# Shaping a minibinder against an Aha1-like domain

The target is a protein from Paenibacillaceae that contains an Activator of Hsp90 ATPase homologue 1/2-like C-terminal domain. The sequence shown may cover only one domain of it.

Target sequence: MVTERITGQTAAAGFQIGVRKTLAATREQLWNWLLSRQGLGHWLGELDELPLESGLRYETEEGVTGEVRVVKLQEQLRLTWQPPGWLAPSTVQIRLLAAAEDKTTLSFHQEKLRDAAARERMKQRWEAAIAAAQAAVTEMNG

The site is a face of beta strands, bordered by loops and helices, that mixes charged, polar and nonpolar side chains. The binder is a 67-residue, three-helix miniprotein whose third helix lies across these strands.

Starting binder: QATEPPTSEELNRLFRAGLAMAREFRRQGFDADQIYARVRARLRPYFRDAEDLHFLVAEVLQADADE

Every structure and effect on binding described here is computed, not measured. Each candidate is compared with the parent, meaning the best design so far. Replacements are always in the binder, and the residues they contact belong to the target.

## The N-terminal end and helix 3

How would you summarise the binding consequence of aspartate in place of Pro5?

Result: Binding is predicted to be enhanced. Pro5, in the binder's opening loop, has no lasting contact with the target, whereas aspartate forms a salt bridge with target Lys72. The gain probably comes from putting a negative charge within reach of this lysine. The candidate becomes the parent.

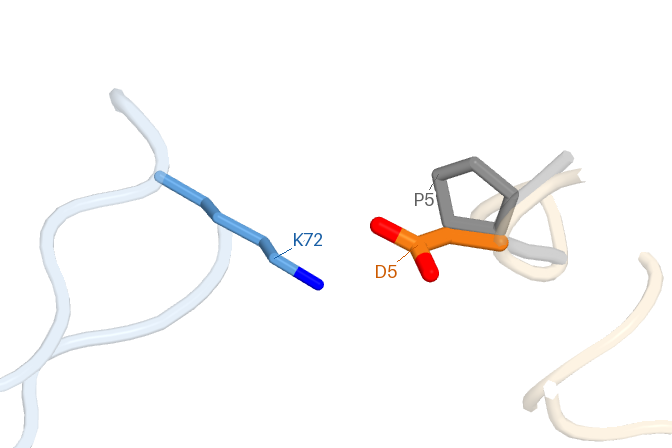
Aspartate in place of Pro5 near target Lys72, with the old side chain gray, the new one orange and target residues blue. Throughout, dashed lines are the polar contacts of just the one model drawn; the discussion ignores those that don't recur across predictions.

What is the likely effect of leucine in place of Glu51, lysine in place of Leu56 and glycine in place of Gln62?

Result: Likely a large loss in binding, so the parent stays. No reliable pose emerges, leaving only the old helix 3 contacts as a guide. Glu51 pairs with target Arg78, Leu56 grazes target Arg95, and Gln62 lies against target Gln16, Ile17 and Gly18. Losing a salt bridge, placing lysine beside arginine and weakening the helix with glycine could each contribute.

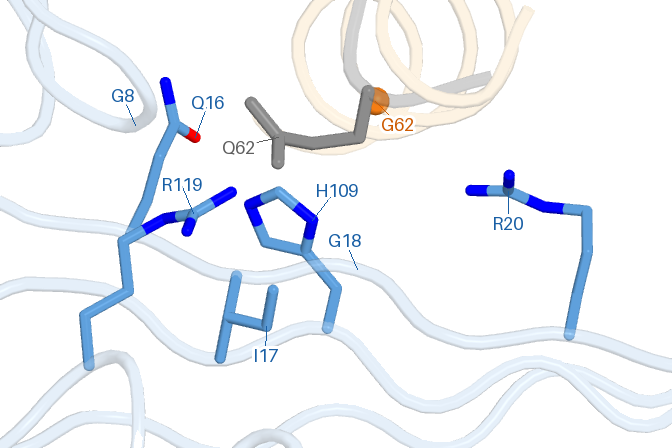
Glycine in place of Gln62, overlaid on the parent's pose near target Gln16, Ile17 and Gly18.

Does proline in place of Ser8 leave the target bound more firmly?

Result: No, about as firmly in the prediction. Early in helix 1, where proline is often tolerated, a hydrogen bond to target Arg27 gives way to packing against target Glu75. The exchange appears even, and the parent is kept.

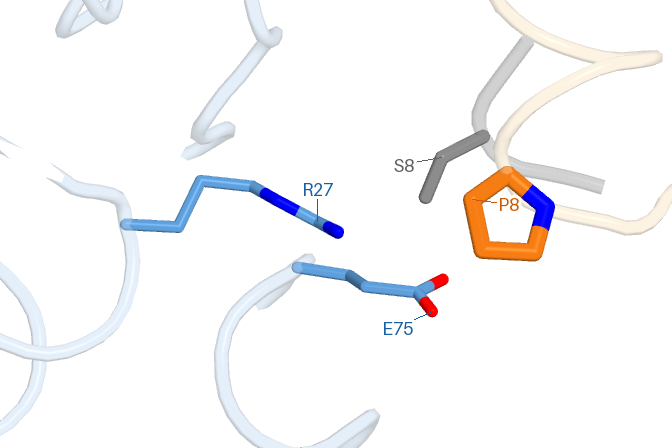
Proline in place of Ser8, with target Arg27 and Glu75.

Does aspartate in place of Glu59 improve binding?

Result: No, it makes predicted binding worse, and the parent stays. From helix 3, glutamate hydrogen-bonds to target Gln93 and forms a salt bridge with target Arg95. Aspartate, one carbon shorter, gives up both and pairs with target Arg20. Binder Asp52 gains a hydrogen bond to target Gln76, but in this parent the trade seems unfavorable.

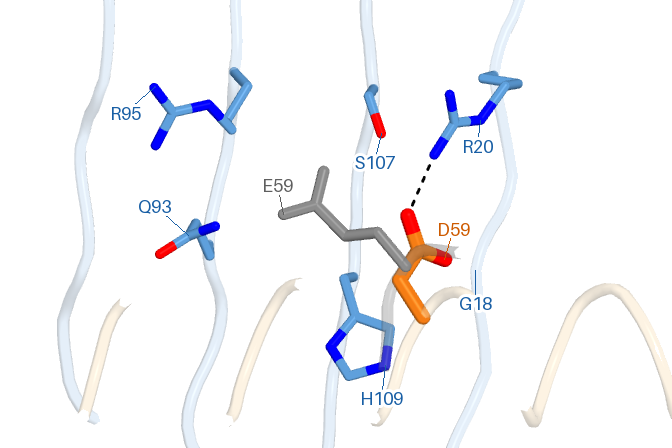
Aspartate in place of Glu59, among target Arg20, Gln93, Arg95 and His109.

## Helix 2 and the central strands

What follows for binding from tyrosine in place of Ala32, proline in place of Phe55 and arginine in place of Gln62?

Result: Predicted binding is greatly reduced, with no dependable pose, so the parent stands. Ala32 in helix 2 only brushes target Thr10, but Phe55 rests on target Arg78, Thr91, Gln93, His109 and Glu111. Proline removes that ring and may distort helix 3, while arginine displaces a glutamine that hydrogen-bonds to the backbone of target Gly18. No single replacement can be blamed.

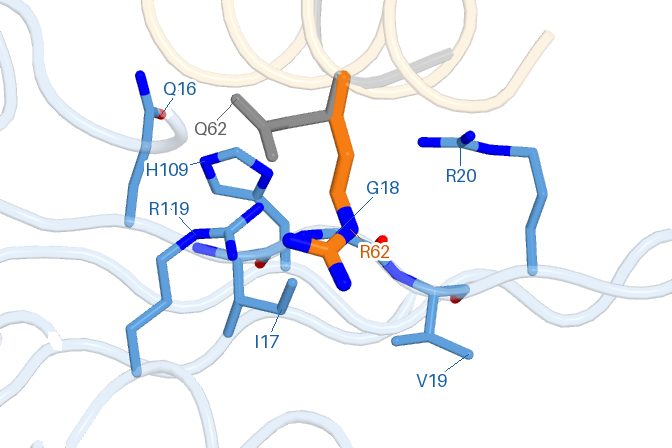
Arginine in place of Gln62, overlaid on the parent's pose near target Gln16, Gly18 and Arg20.

What is the likely effect of arginine in place of Ala32 together with leucine in place of Ala58?

Result: Likely a gain in binding, and both are carried forward. The new contacts are light: Arg32 brushes target Gln16, and Leu58, on helix 3, grazes target Gln16, His109 and Glu111. Elsewhere, binder Leu11 and Phe15 settle against target Arg95 and Leu97 respectively, while contacts with target Ala11 and Ala12 disappear. The pair may help by seating helix 1 more closely.

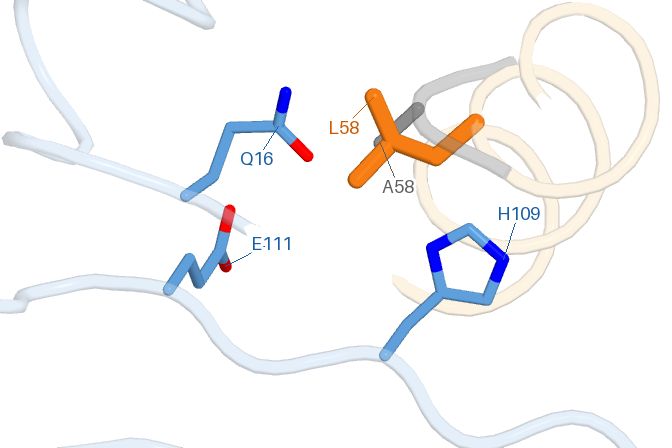
Leucine in place of Ala58, with target Gln16, His109 and Glu111.

Is the target held more firmly with aspartate in place of both Asn12 and Glu59?

Result: No, less firmly in the model, and neither is kept. On helix 1, Asp12 gains a salt bridge with target Arg27 but lacks the asparagine's hydrogen bond to the backbone of target Ala98. Asp59 leaves target Gln93 and Arg95 for Arg20 and Ser107. The new charge pairs apparently do not make up for what is lost.

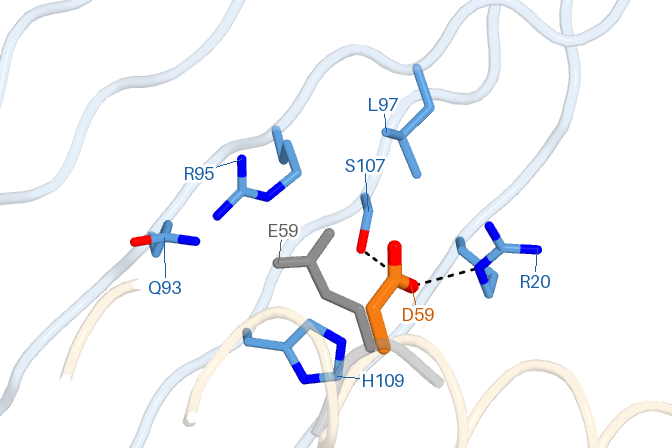
Aspartate in place of Glu59, with target Arg20, Gln93, Arg95 and Ser107.

Does binding improve with proline in place of Ser8, valine in place of Leu11 and aspartate in place of Glu59?

Result: Yes, as predicted by the model, and all three enter the parent. Pro8 meets target Glu75, and Asp59 again engages target Arg20 and Ser107. The smaller Val11 only skims target Arg95 and Leu97, while binder Leu56 now lies against that arginine and binder Phe15 against target Arg20. Neither Pro8 nor Asp59 helped alone in an earlier parent, so the benefit may depend on repacking around Arg95. Valine is not tested alone.

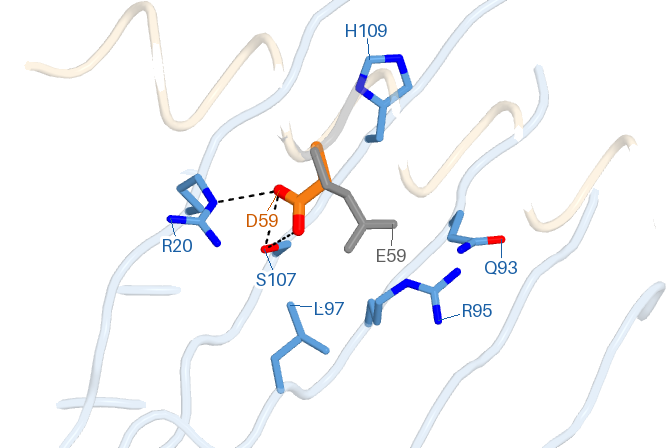
Aspartate in place of Glu59, with target Arg20, Arg95, Leu97 and Ser107.

## The rim and the middle of the interface

How would you summarise the consequence of lysine in place of Glu4?

Result: Predicted binding is essentially unaltered, and the parent stays. Neither side chain at this loop position keeps in touch with the target, which probably explains why reversing the charge matters so little.

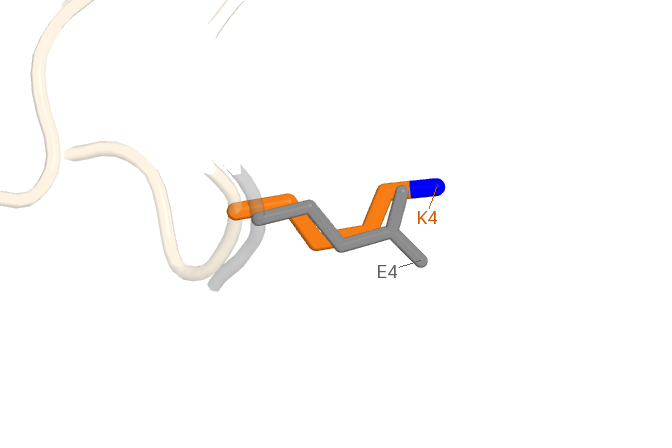
Lysine in place of Glu4, with no target residue close enough to draw.

What is the likely effect of aspartate in place of Phe55?

Result: Likely a loss in binding, so Phe55 stays. The binder adopts a different pose, with Asp55 touching target His109 and pairing with target Arg20. That salt bridge seems a poor substitute for a broad ring lying on the long side chains of the strand face.

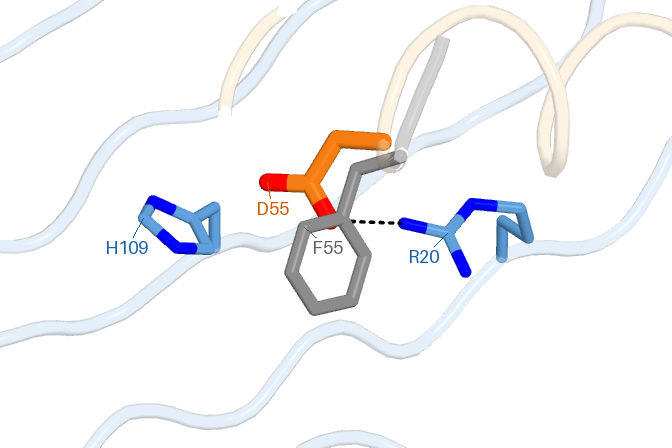
Aspartate in place of Phe55 near target Arg20 and His109, with the old binder laid onto the new pose.

Does alanine in place of Arg32 give a firmer hold on the target?

Result: No, a far weaker one is predicted, and Arg32 is retained. Arginine only grazes target Gln16, and alanine only grazes target Arg5 and Thr10, so direct contacts explain little. With alanine, helix 2 regains its contacts with target Ala11 and Ala12, while binder Phe15, Leu56 and Gln62 lose theirs with target Leu97, Arg95 and Arg20, respectively. Arg32 may therefore influence how the whole binder sits.

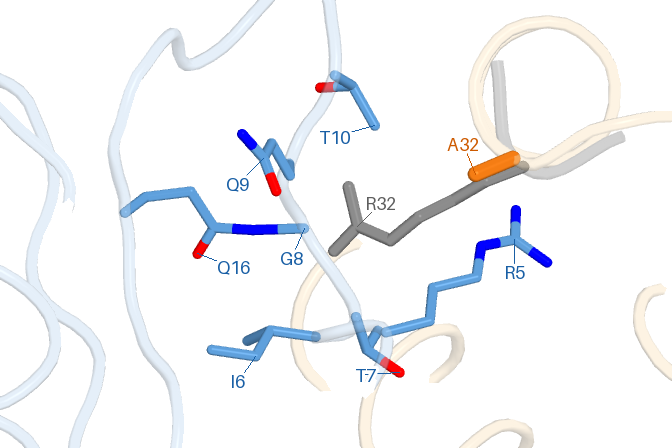
Alanine in place of Arg32, near target Arg5, Thr10 and Gln16.

Does alanine in place of Leu56 improve binding?

Result: No, it makes predicted binding far worse, and the parent stays. Leucine lies against target Arg95, which alanine no longer reaches. The binder moves, parting its Phe15 from target Leu97 and its Ala63 from target Arg20. Arginine has a hydrocarbon stem as well as a charged tip, and leucine probably supplies a useful nonpolar surface for it.

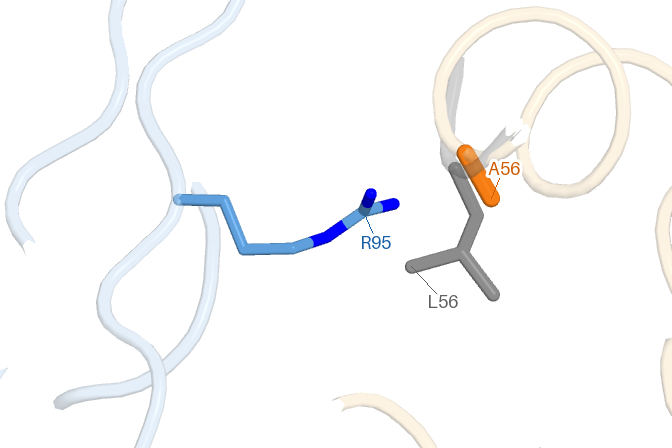
Alanine in place of Leu56, beside target Arg95.

What follows for binding from proline in place of Asp5 and tryptophan in place of Phe55?

Result: Predicted binding is greatly reduced, and neither is kept. Proline gives up the salt bridge with target Lys72. Tryptophan touches the same target residues as phenylalanine, but the binder is displaced, and its Phe15 comes away from target Arg20. The larger ring may fit poorly, though its effect cannot be separated from the loss of Asp5.

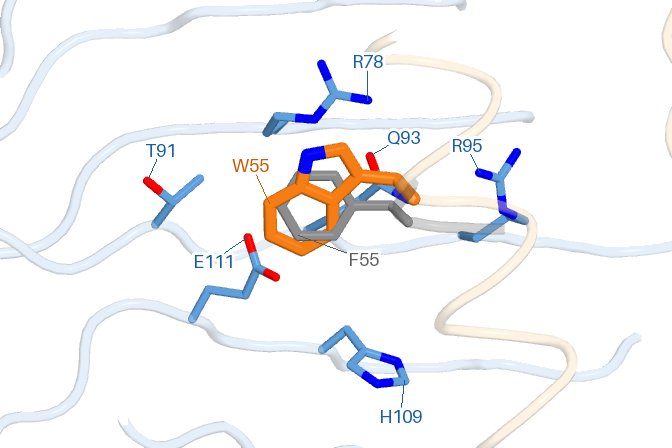
Tryptophan in place of Phe55, among target Arg78, Thr91, Gln93, His109 and Glu111.

What is the likely effect of threonine in place of Tyr36?

Result: Likely a large loss in binding, so Tyr36 stays. Neither residue at this helix 2 position makes a persistent contact with the target, and the small changes elsewhere, such as binder Phe55 leaving target Thr91, do not explain the drop. Tyrosine may support the binder's own fold better than a small, beta-branched residue does.

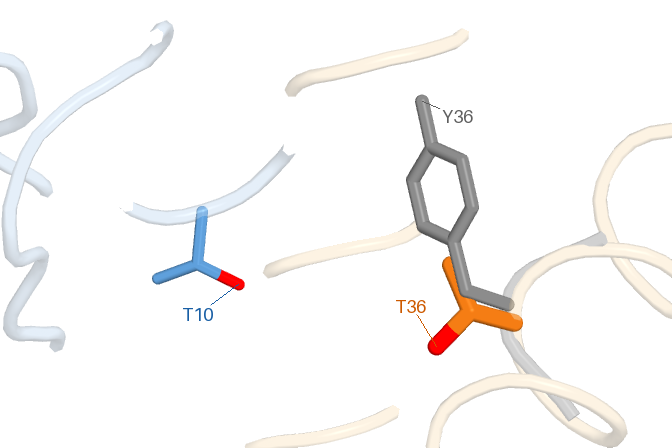
Threonine in place of Tyr36, with target Thr10.

## Helices 1 and 3 along the site

Is the target bound more firmly with tryptophan in place of Arg16 and glutamate in place of Asp59?

Result: No, far less firmly in the prediction, and the parent stands. Binder Arg16, on helix 1, hydrogen-bonds to the backbone of target Ala99, whereas tryptophan merely brushes target Ala98. Glu59 returns to target Gln93 and Arg95, abandoning Arg20 and Ser107. Glutamate was preferred in an earlier parent, so either the new surroundings or the loss of Arg16 could be responsible.

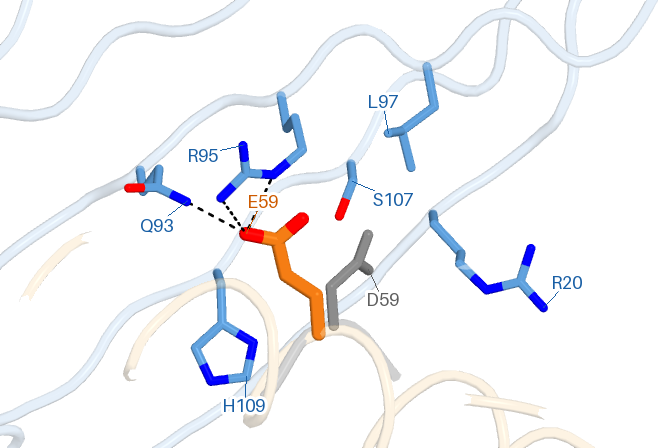
Glutamate in place of Asp59, with target Arg20, Gln93, Arg95 and Ser107.

Does binding improve with aspartate in place of Pro8 and serine in place of Asp31?

Result: No, predicted binding is worse, and neither is kept. Asp8 forms a salt bridge with target Arg27 but also sits close to the negative target Glu75, and the binder shifts. Repulsion may outweigh the attraction. Position 31, in a loop, stays clear of the target either way, though an indirect effect remains possible.

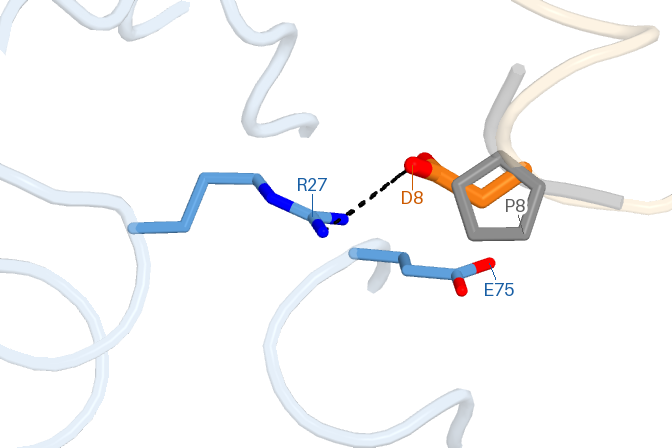
Aspartate in place of Pro8, with target Arg27 and Glu75.

How would you summarise the consequence of tyrosine in place of Leu58?

Result: Predicted binding is greatly reduced, so Leu58 remains. Tyrosine keeps the contact with target His109 and presses on target Gln16, but the binder moves. Its Phe15 and Asp59 lose their contacts with target Arg20, and its Leu56 leaves target Arg95. The longer side chain may lever the binder out of position.

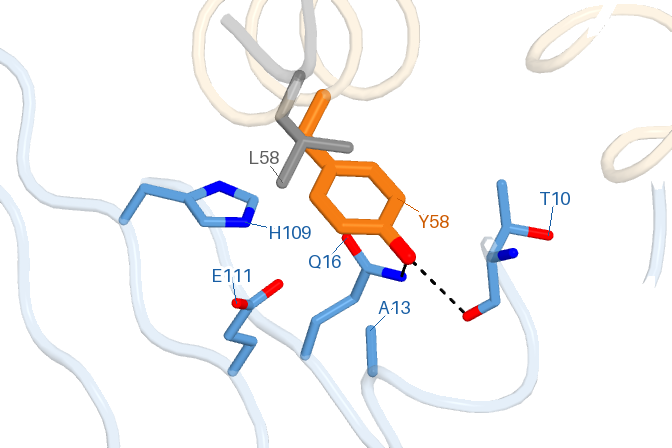
Tyrosine in place of Leu58, near target Gln16, His109 and Glu111.

What is the likely effect of aspartate in place of Asn12?

Result: Likely a gain in binding, and this candidate becomes the parent. With some adjustment of the pose, aspartate adds a salt bridge with target Arg27 and packs against target Ala98 while keeping the hydrogen bond to its backbone. That bond was missing in the earlier candidate carrying Asp12, which suggests that the charge helps when it adds to the existing contact.

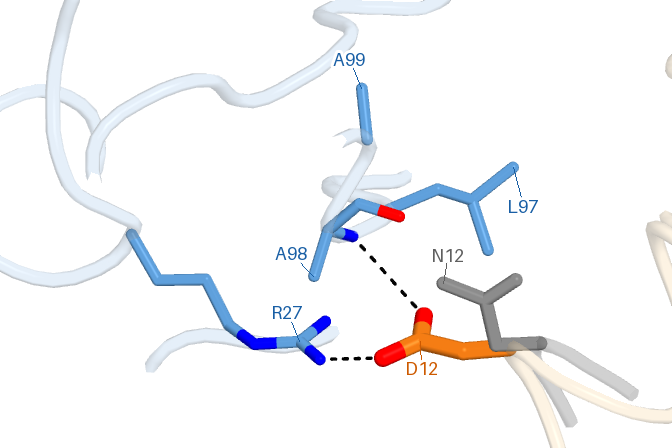
Aspartate in place of Asn12, with target Arg27 and Ala98.

Does methionine in place of Leu58 leave the target bound more firmly?

Result: No, far less firmly according to the model, and the parent stays. Like tyrosine, methionine lies against both target His109 and Gln16. Binder Asp59 switches its salt bridge from target Arg20 to Arg95 and loses a backbone hydrogen bond with target His109. Leucine's compact shape seems to suit its neighbor better than either longer side chain.

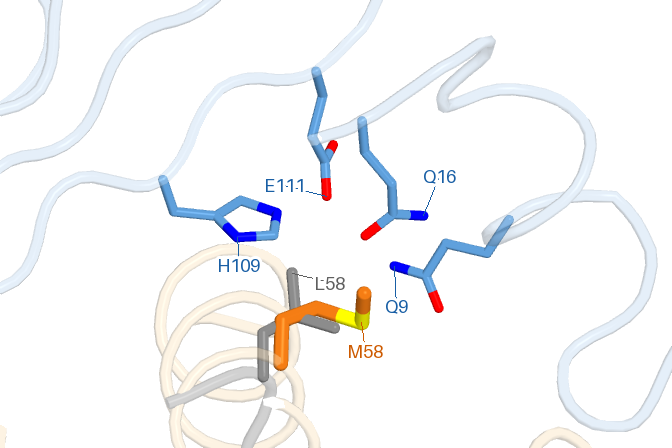
Methionine in place of Leu58, near target Gln16, His109 and Glu111.

## What the target wants from a binder

The best design carries Asp5, Pro8, Val11, Asp12, Arg32, Leu58 and Asp59. Its modelled interface is confident, and it is predicted to bind far better than the starting design.

Final binder: QATEDPTPEEVDRLFRAGLAMAREFRRQGFDRDQIYARVRARLRPYFRDAEDLHFLVLDVLQADADE

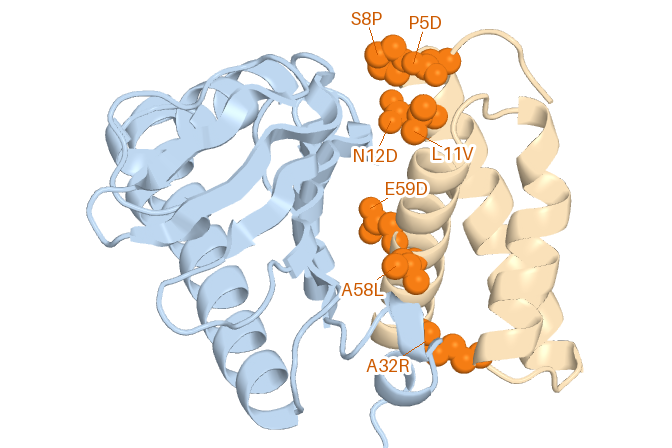
The final complex, with the target pale blue, the binder pale orange and side chains that differ from the start as orange spheres.

The predictions favor acidic side chains placed against the target's basic ones. Binder Asp5 pairs with target Lys72, Asp12 with Arg27, Glu51 with Arg78, and Asp52 with Lys72 and Arg78, although the last two binder residues are not tested individually. Binder Asp59 pairs with target Arg20, but is favored only in combination with other replacements.

They also favor well-fitted nonpolar side chains on helix 3: Phe55 across the strands, Leu56 against target Arg95 and Leu58 against target His109. Binder Phe15 adds packing against target Arg20 and Leu97, and often loses some of it in poorer candidates. Arg32 and Tyr36 on helix 2 are worth keeping despite little direct contact, whereas position 4 tolerates a charge reversal.

The predictions argue against trading the Phe55 ring for a charge, trimming Leu56 to alanine or lengthening the side chain at position 58. An acid at position 8, next to target Glu75, is also suspect. A new salt bridge appears most useful when it leaves the surrounding contacts intact.